Shaping a nanobody against a Microbulbifer STAS/SEC14 domain protein

Our target is a STAS/SEC14 domain-containing protein from Microbulbifer. The site we are looking at is mostly helical, with a short stretch of loop.

Here is the target sequence: MGFQIRFNSAVRTVSAIFFDRVELADKIASARQVAEKYGHLNPLSILVDVRNADIDMTIEERRQFGAFAAHLPGLSHARIAVLHAADRNANVVINSTAQSEGMHIVEFVSEQAALNWLRSADTSDVPAGH

And here is our starting binder, a nanobody: EVKLVESGGGLVQPGGSLRLSCAASGFTGSIILMGWYRQTPGKQRDLVADIFPGGTIFYGDSVKGRFTISRDNTKNTVYLQMNSLKPEDTAVYYCAAFILGRRSGYYWGQGTQVTVSS

Modelled complex:
Amino acid sequence: MGFQIRFNSAVRTVSAIFFDRVELADKIASARQVAEKYGHLNPLSILVDVRNADIDMTIEERRQFGAFAAHLPGLSHARIAVLHAADRNANVVINSTAQSEGMHIVEFVSEQAALNWLRSADTSDVPAGH
Amino acid sequence: EVKLVESGGGLVQPGGSLRLSCAASGFTGSIILMGWYRQTPGKQRDLVADIFPGGTIFYGDSVKGRFTISRDNTKNTVYLQMNSLKPEDTAVYYCAAFILGRRSGYYWGQGTQVTVSS
Repeated sequence: MGFQIRFNSAVRTVSAIFFDRVELADKIASARQVAEKYGHLNPLSILVDVRNADIDMTIEERRQFGAFAAHLPGLSHARIAVLHAADRNANVVINSTAQSEGMHIVEFVSEQAALNWLRSADTSDVPAGH
Repeated sequence: EVKLVESGGGLVQPGGSLRLSCAASGFTGSIILMGWYRQTPGKQRDLVADIFPGGTIFYGDSVKGRFTISRDNTKNTVYLQMNSLKPEDTAVYYCAAFILGRRSGYYWGQGTQVTVSS
């Protein structure tokens, strides 16, 4: 099982940390856990860390998950920062599909930049850049 | 107009079995998942089981080992075999489908009552 969910109350941010082999079942389980436990938060800020993940999902599974996540009750209202390795974006098909379905999701290579974007409550609708 | 038609609910004694089915029609696009949720009065809908097109399945903790979900993709139909039924399984069972298309989102059936009582 290649994920861990943490909540940092000091910055009111949920971290979904993926590592090792990650399959569709892991992605769905993590999304449901966040939605169930933290979906009541508004705003809901989520850091998705895929820097050390080997995402073992087909292109179609990635599209399916992206669409699923963007419409999941308890998750669909979230602001999501995806933190990926500088030399590869393991989550790119998931991210682009979720974005096309209306999810507020932005990609980062710097953890500090991701956290700063998540904490800019007054500018939540302003893109942070690609 | 997306239509989800449930069948198979009813009254059954504890320890008994029921099989639910749900057929989807009237949609454009792709069905990403189909499944079953249940609701008792005053509570949120809980996941019972759902299944993705490639066969990935999720069960709610309270039904693992007792319920089996299956899917016929050629008929856009999902089935729920419910065995070893308990009084706490009494609920309205809703078929759900997540459809990716012109209006992506969850679509719900009308619900079918399952009552487990002596």

Numbering runs sequentially along each chain, without an antibody scheme. All structures and binding effects here come from computation and should not be taken as measurements. We begin with no reliable picture of how the nanobody sits on the target, and each round changes the best design so far.

Round 1. Introducing F52E+F98L into the binder decreases its predicted affinity. One aromatic ring, in CDR2, becomes an acid, and another, in CDR3, becomes leucine. Neither version can be placed with confidence, so contacts cannot tell us why. We keep the starting design.

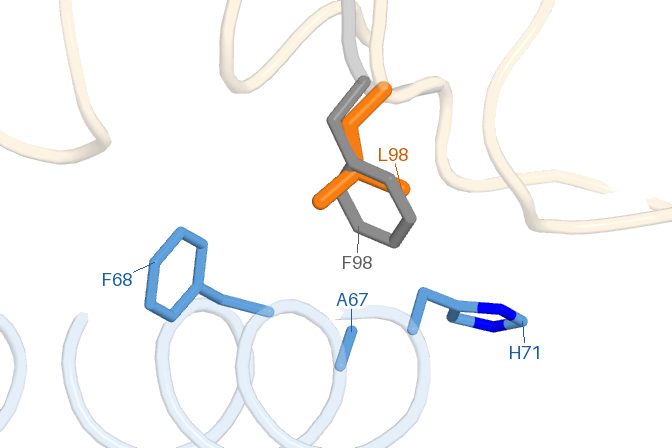
Binder change F98L is shown with the old side chain in gray, the new one in orange, and target residues A67, F68 and H71 in blue. The close-ups each come from a single predicted structure, whose polar contacts are dashed; the text counts only contacts that most of the models share.

Round 2. Put simply, P53Y+F58Y+Y106L is predicted to make this binder stick less tightly. CDR2 loses a rigid proline and gains tyrosines, while CDR3 gives up a ring. We still have no dependable interface to inspect, and the starting design stays.

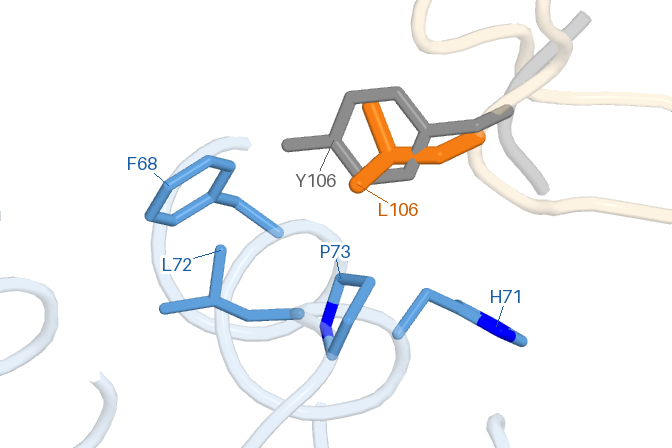
Binder change Y106L appears with target residues F68, H71, L72 and P73.

Round 3. A quick look at L33I+F52V: it seems to help predicted binding greatly. The nanobody now takes a defined position, with its I33, in CDR1, against target F68 and its V52 against target I28. Compact, branched side chains plausibly suit these hydrophobic partners, though we cannot credit either change alone. Both carry forward.

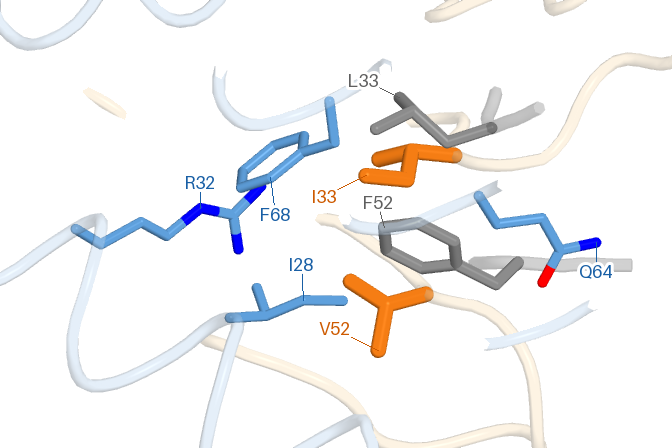
Binder changes L33I+F52V appear with target residues I28, R32, Q64 and F68.

Round 4. Introducing V52L sharply decreases predicted affinity. Valine rested on target I28; with leucine, the whole placement becomes uncertain. Perhaps the longer side chain is hard to accommodate with the binder's loops as they currently stand. We keep valine.

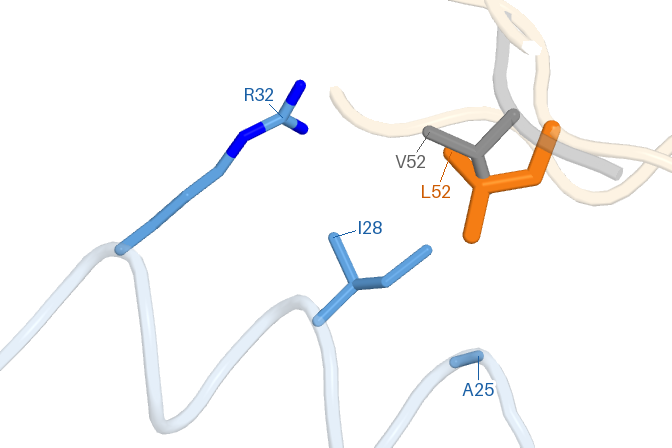
Binder change V52L is drawn with target residues A25, I28 and R32.

Round 5. Put simply, I32L makes the binder stick more tightly in the model. This CDR1 residue keeps its contact with target Q64 and now reaches target F68 too, probably because leucine branches farther from the backbone. Elsewhere, binder F58, F98 and Y106 lose their packing against target I28, A67 and F68, respectively. The balance is still favorable, so L32 stays.

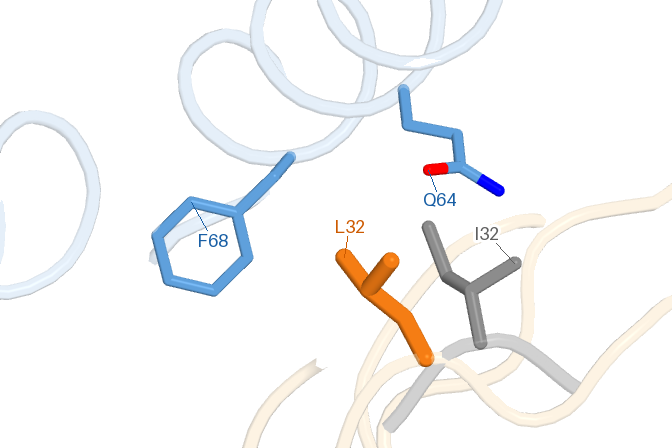
Binder change I32L appears with target residues Q64 and F68.

Round 6. A quick look at I33L: it seems to hurt predicted binding badly. Either side chain touches target F68, so we look to the neighbors. Binder F98 gains target A67, and binder Y106 gains target H71 and L72. Meanwhile, binder L32, P53 and T56 let go of target F68, L24 and A25, respectively. That shift toward CDR3 may be a poor trade in this design, and we retain I33.

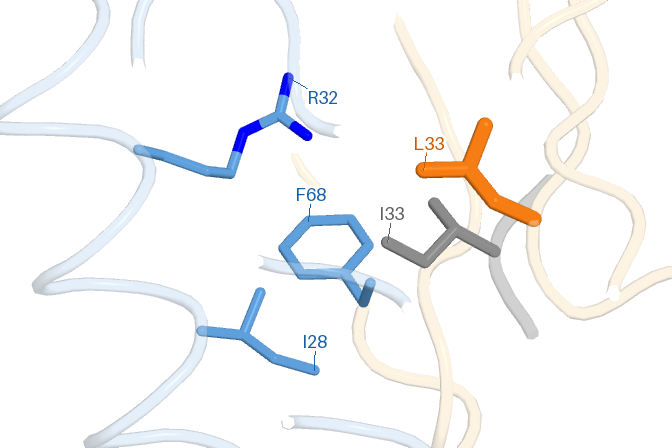
Binder change I33L is shown with target residues I28, R32 and F68.

Round 7. Introducing I57A+L100V increases predicted affinity. Binder position 57, in CDR2, has no lasting target contact either way, and position 100, in CDR3, keeps target Q64 and A67. The benefit may therefore be indirect. Binder S30 gains a hydrogen bond to target Q64, while binder L32 and F58 pick up target L24 and I28. In exchange, binder I33, V52 and P53 lose target F68, I28 and L24, respectively. We take both changes forward.

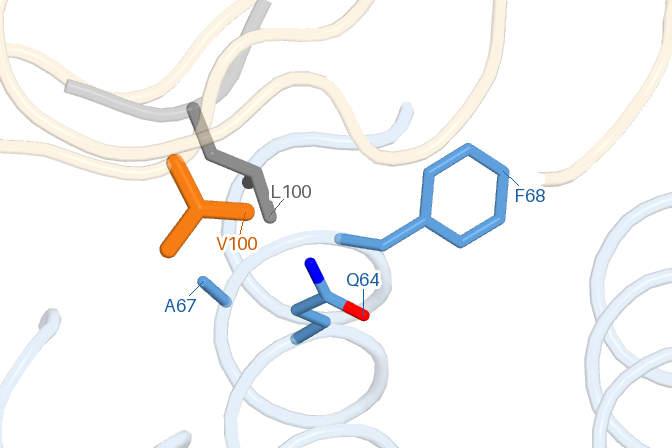
Binder change L100V appears with target residues Q64, A67 and F68.

Round 8. Put simply, V52L is predicted to make this binder stick more tightly. Valine here touches only target L24, whereas leucine spans L24, A25 and I28. Binder I33 also recovers target F68, although binder L32 leaves target L24. Notice that this same change fared very badly in round 4. The intervening changes at 32, 57 and 100 have presumably made leucine's reach useful. We adopt L52.

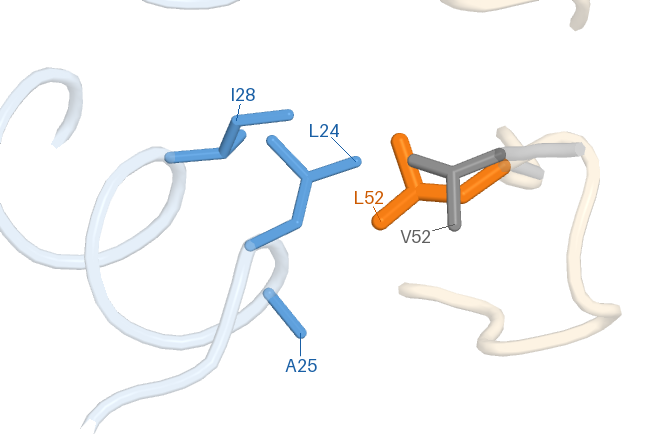
Binder change V52L is drawn with target residues L24, A25 and I28.

Round 9. A quick look at S30R+I33L+Y106F: it seems to help predicted binding. In CDR1, R30 gives up serine's hydrogen bond to target Q64 and only grazes E60 and Q64, while binder L33 holds target F68 and adds I28. In CDR3, F106, lacking tyrosine's hydroxyl, extends from target F68 onto the loop residues L72 and P73. Binder S104 also gains a backbone hydrogen bond to target H71. Broader hydrophobic packing may explain the gain, but no change is isolated, and I33L alone did badly in round 6. All three join the best design so far.

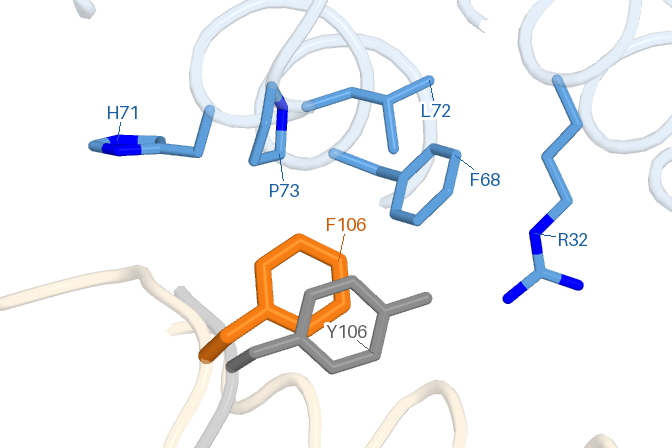
Binder change Y106F appears with target residues including F68, H71, L72 and P73.

Round 10. Introducing F98L greatly decreases predicted affinity. The phenylalanine lay against target A67, F68 and H71; with leucine, we lose any reliable placement. A broad, flat ring probably fits these aromatic neighbors in a way leucine cannot. F98 stays.

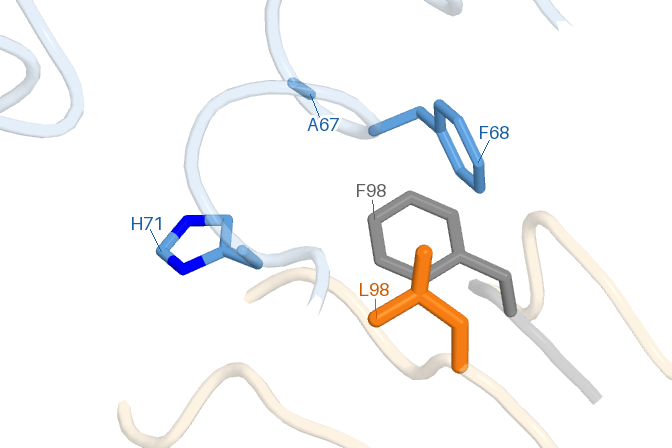
Binder change F98L is shown with target residues A67, F68 and H71.

Round 11. Put simply, L33F+D50Q+S104Y makes the binder stick far less tightly in the model. Beforehand, binder L33 met target I28 and F68, binder D50 in CDR2 formed a salt bridge with target R32, and binder S104 had its backbone bond to target H71. Afterward, no trustworthy arrangement emerges. The lost charge, the added bulk or both could be responsible. We keep none of these changes.

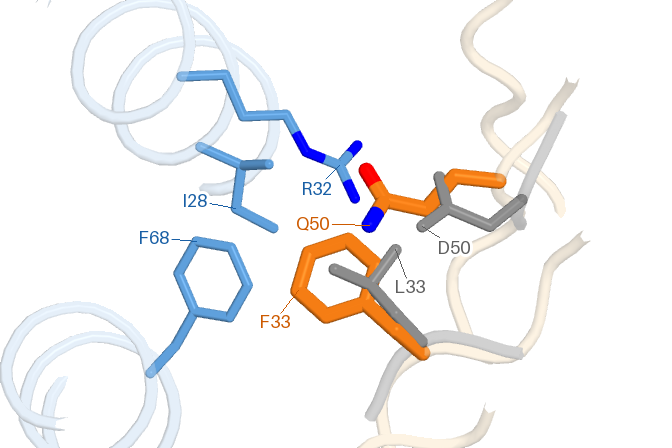
Binder changes L33F+D50Q, laid onto the earlier design's pose, appear with target residues I28, R32 and F68.

Round 12. A quick look at F98I+S104H: it seems to hurt predicted binding severely. The ring contacts with target A67, F68 and H71, and the backbone bond to H71, give way to an uncertain placement. That fits a need for the ring at binder position 98, although this pair cannot tell us how the blame divides. Both changes are dropped.

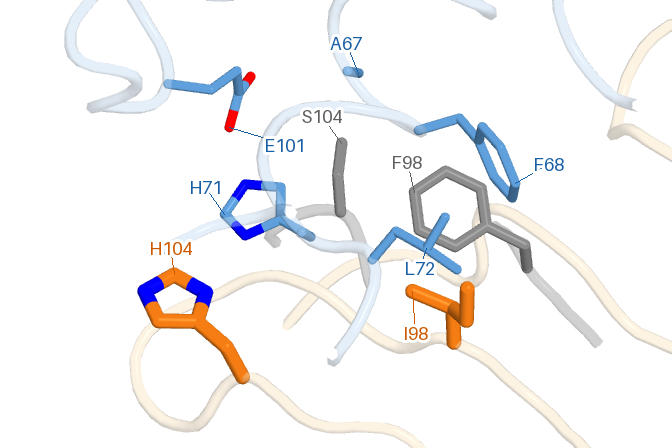
Binder changes F98I+S104H are drawn with target residues A67, F68, H71, L72 and E101.

Round 13. Introducing S104H alone greatly decreases predicted affinity. Histidine lies against target A67, H71 and E101, but the backbone hydrogen bond to H71 disappears, and binder V100 loses target A67. A small residue probably lets CDR3 sit where that bond can form, and the new packing does not seem to compensate. We keep serine.

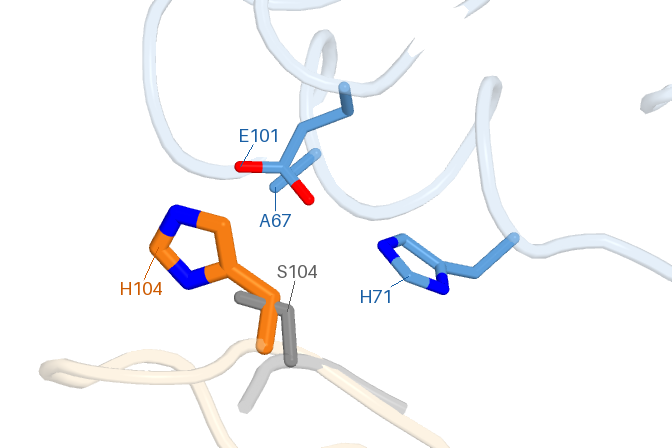
Binder change S104H appears with target residues A67, H71 and E101.

Round 14. Put simply, D50W+V100I is predicted to make the binder stick much less tightly. Tryptophan covers target I28, R32, F68 and L72 but cannot form aspartate's salt bridge. Binder I100 keeps target Q64 and loses A67. Although binder F106 gains target H71, binder L33 and L52 lose target I28 and L24, respectively. Trading a charge pair for bulk is a plausible cause, though V100I may contribute. Neither carries forward.

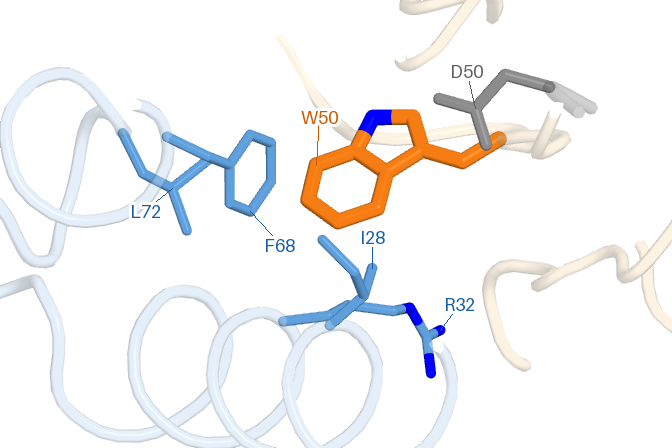
Binder change D50W is shown with target residues I28, R32, F68 and L72.

Round 15. A quick look at T56V+F58L: it seems to hurt predicted binding considerably. In CDR2, position 56 only brushes target A25 either way. Binder F58, however, rested on target A25 and I28, and leucine finds no stable contact. Binder L52 loses target I28 as well. The missing ring is the likelier explanation, though it is not tested alone, and we set both changes aside.

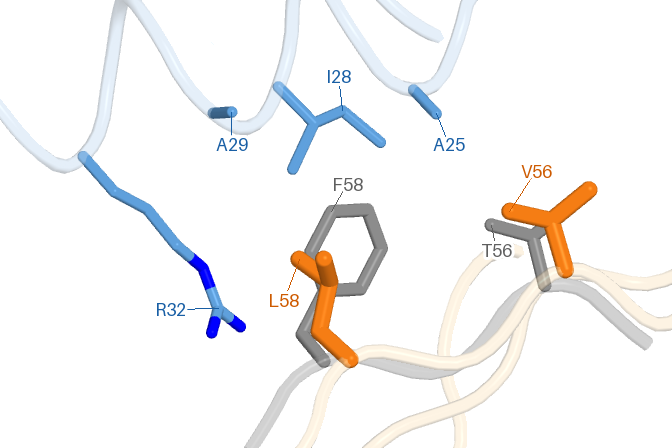
Binder changes T56V+F58L appear with target residues A25, I28, A29 and R32.

The best design overall comes from round 9, with a confidently modelled interface and far better predicted binding than the start. Here is its sequence: EVKLVESGGGLVQPGGSLRLSCAASGFTGRILLMGWYRQTPGKQRDLVADILPGGTAFYGDSVKGRFTISRDNTKNTVYLQMNSLKPEDTAVYYCAAFIVGRRSGFYWGQGTQVTVSS

Relative to the start, it carries S30R+I32L+F52L+I57A+L100V+Y106F, with position 33 back at leucine.

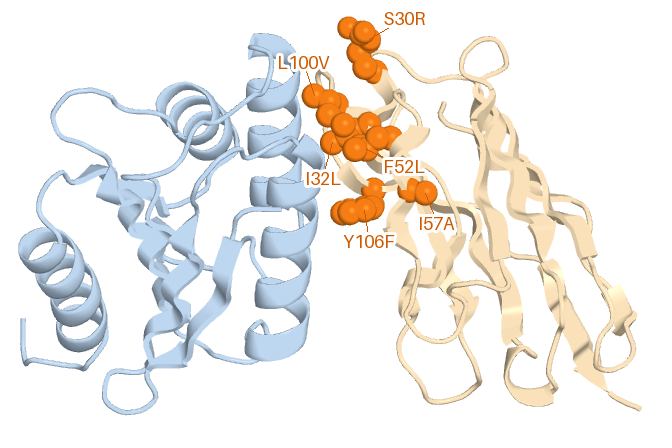
The whole final complex shows the target in pale blue and the binder in pale orange, with side chains that differ from the start as orange spheres.

So what does this target want? The predictions favor closely fitted hydrophobic packing around target I28 and F68. Binder leucines at 32 and 33 meet target F68, while leucine at 52 and phenylalanine at 58 cover target A25 and I28. In CDR3, they favor phenylalanine at 98 against target A67, F68 and H71, valine at 100 beside target Q64 and A67, and phenylalanine at 106 reaching the target loop. Polar contacts complete the interface: binder D50 pairs with target R32, and the binder's small S104 makes a backbone bond to target H71.

The predictions argue against replacing the rings at binder positions 58 and 98, removing the charge at 50, or enlarging 104, with the cleanest evidence at 98 and 104. At 33 and 52, they favor leucine only in some settings, so judge each side chain together with the loops around it.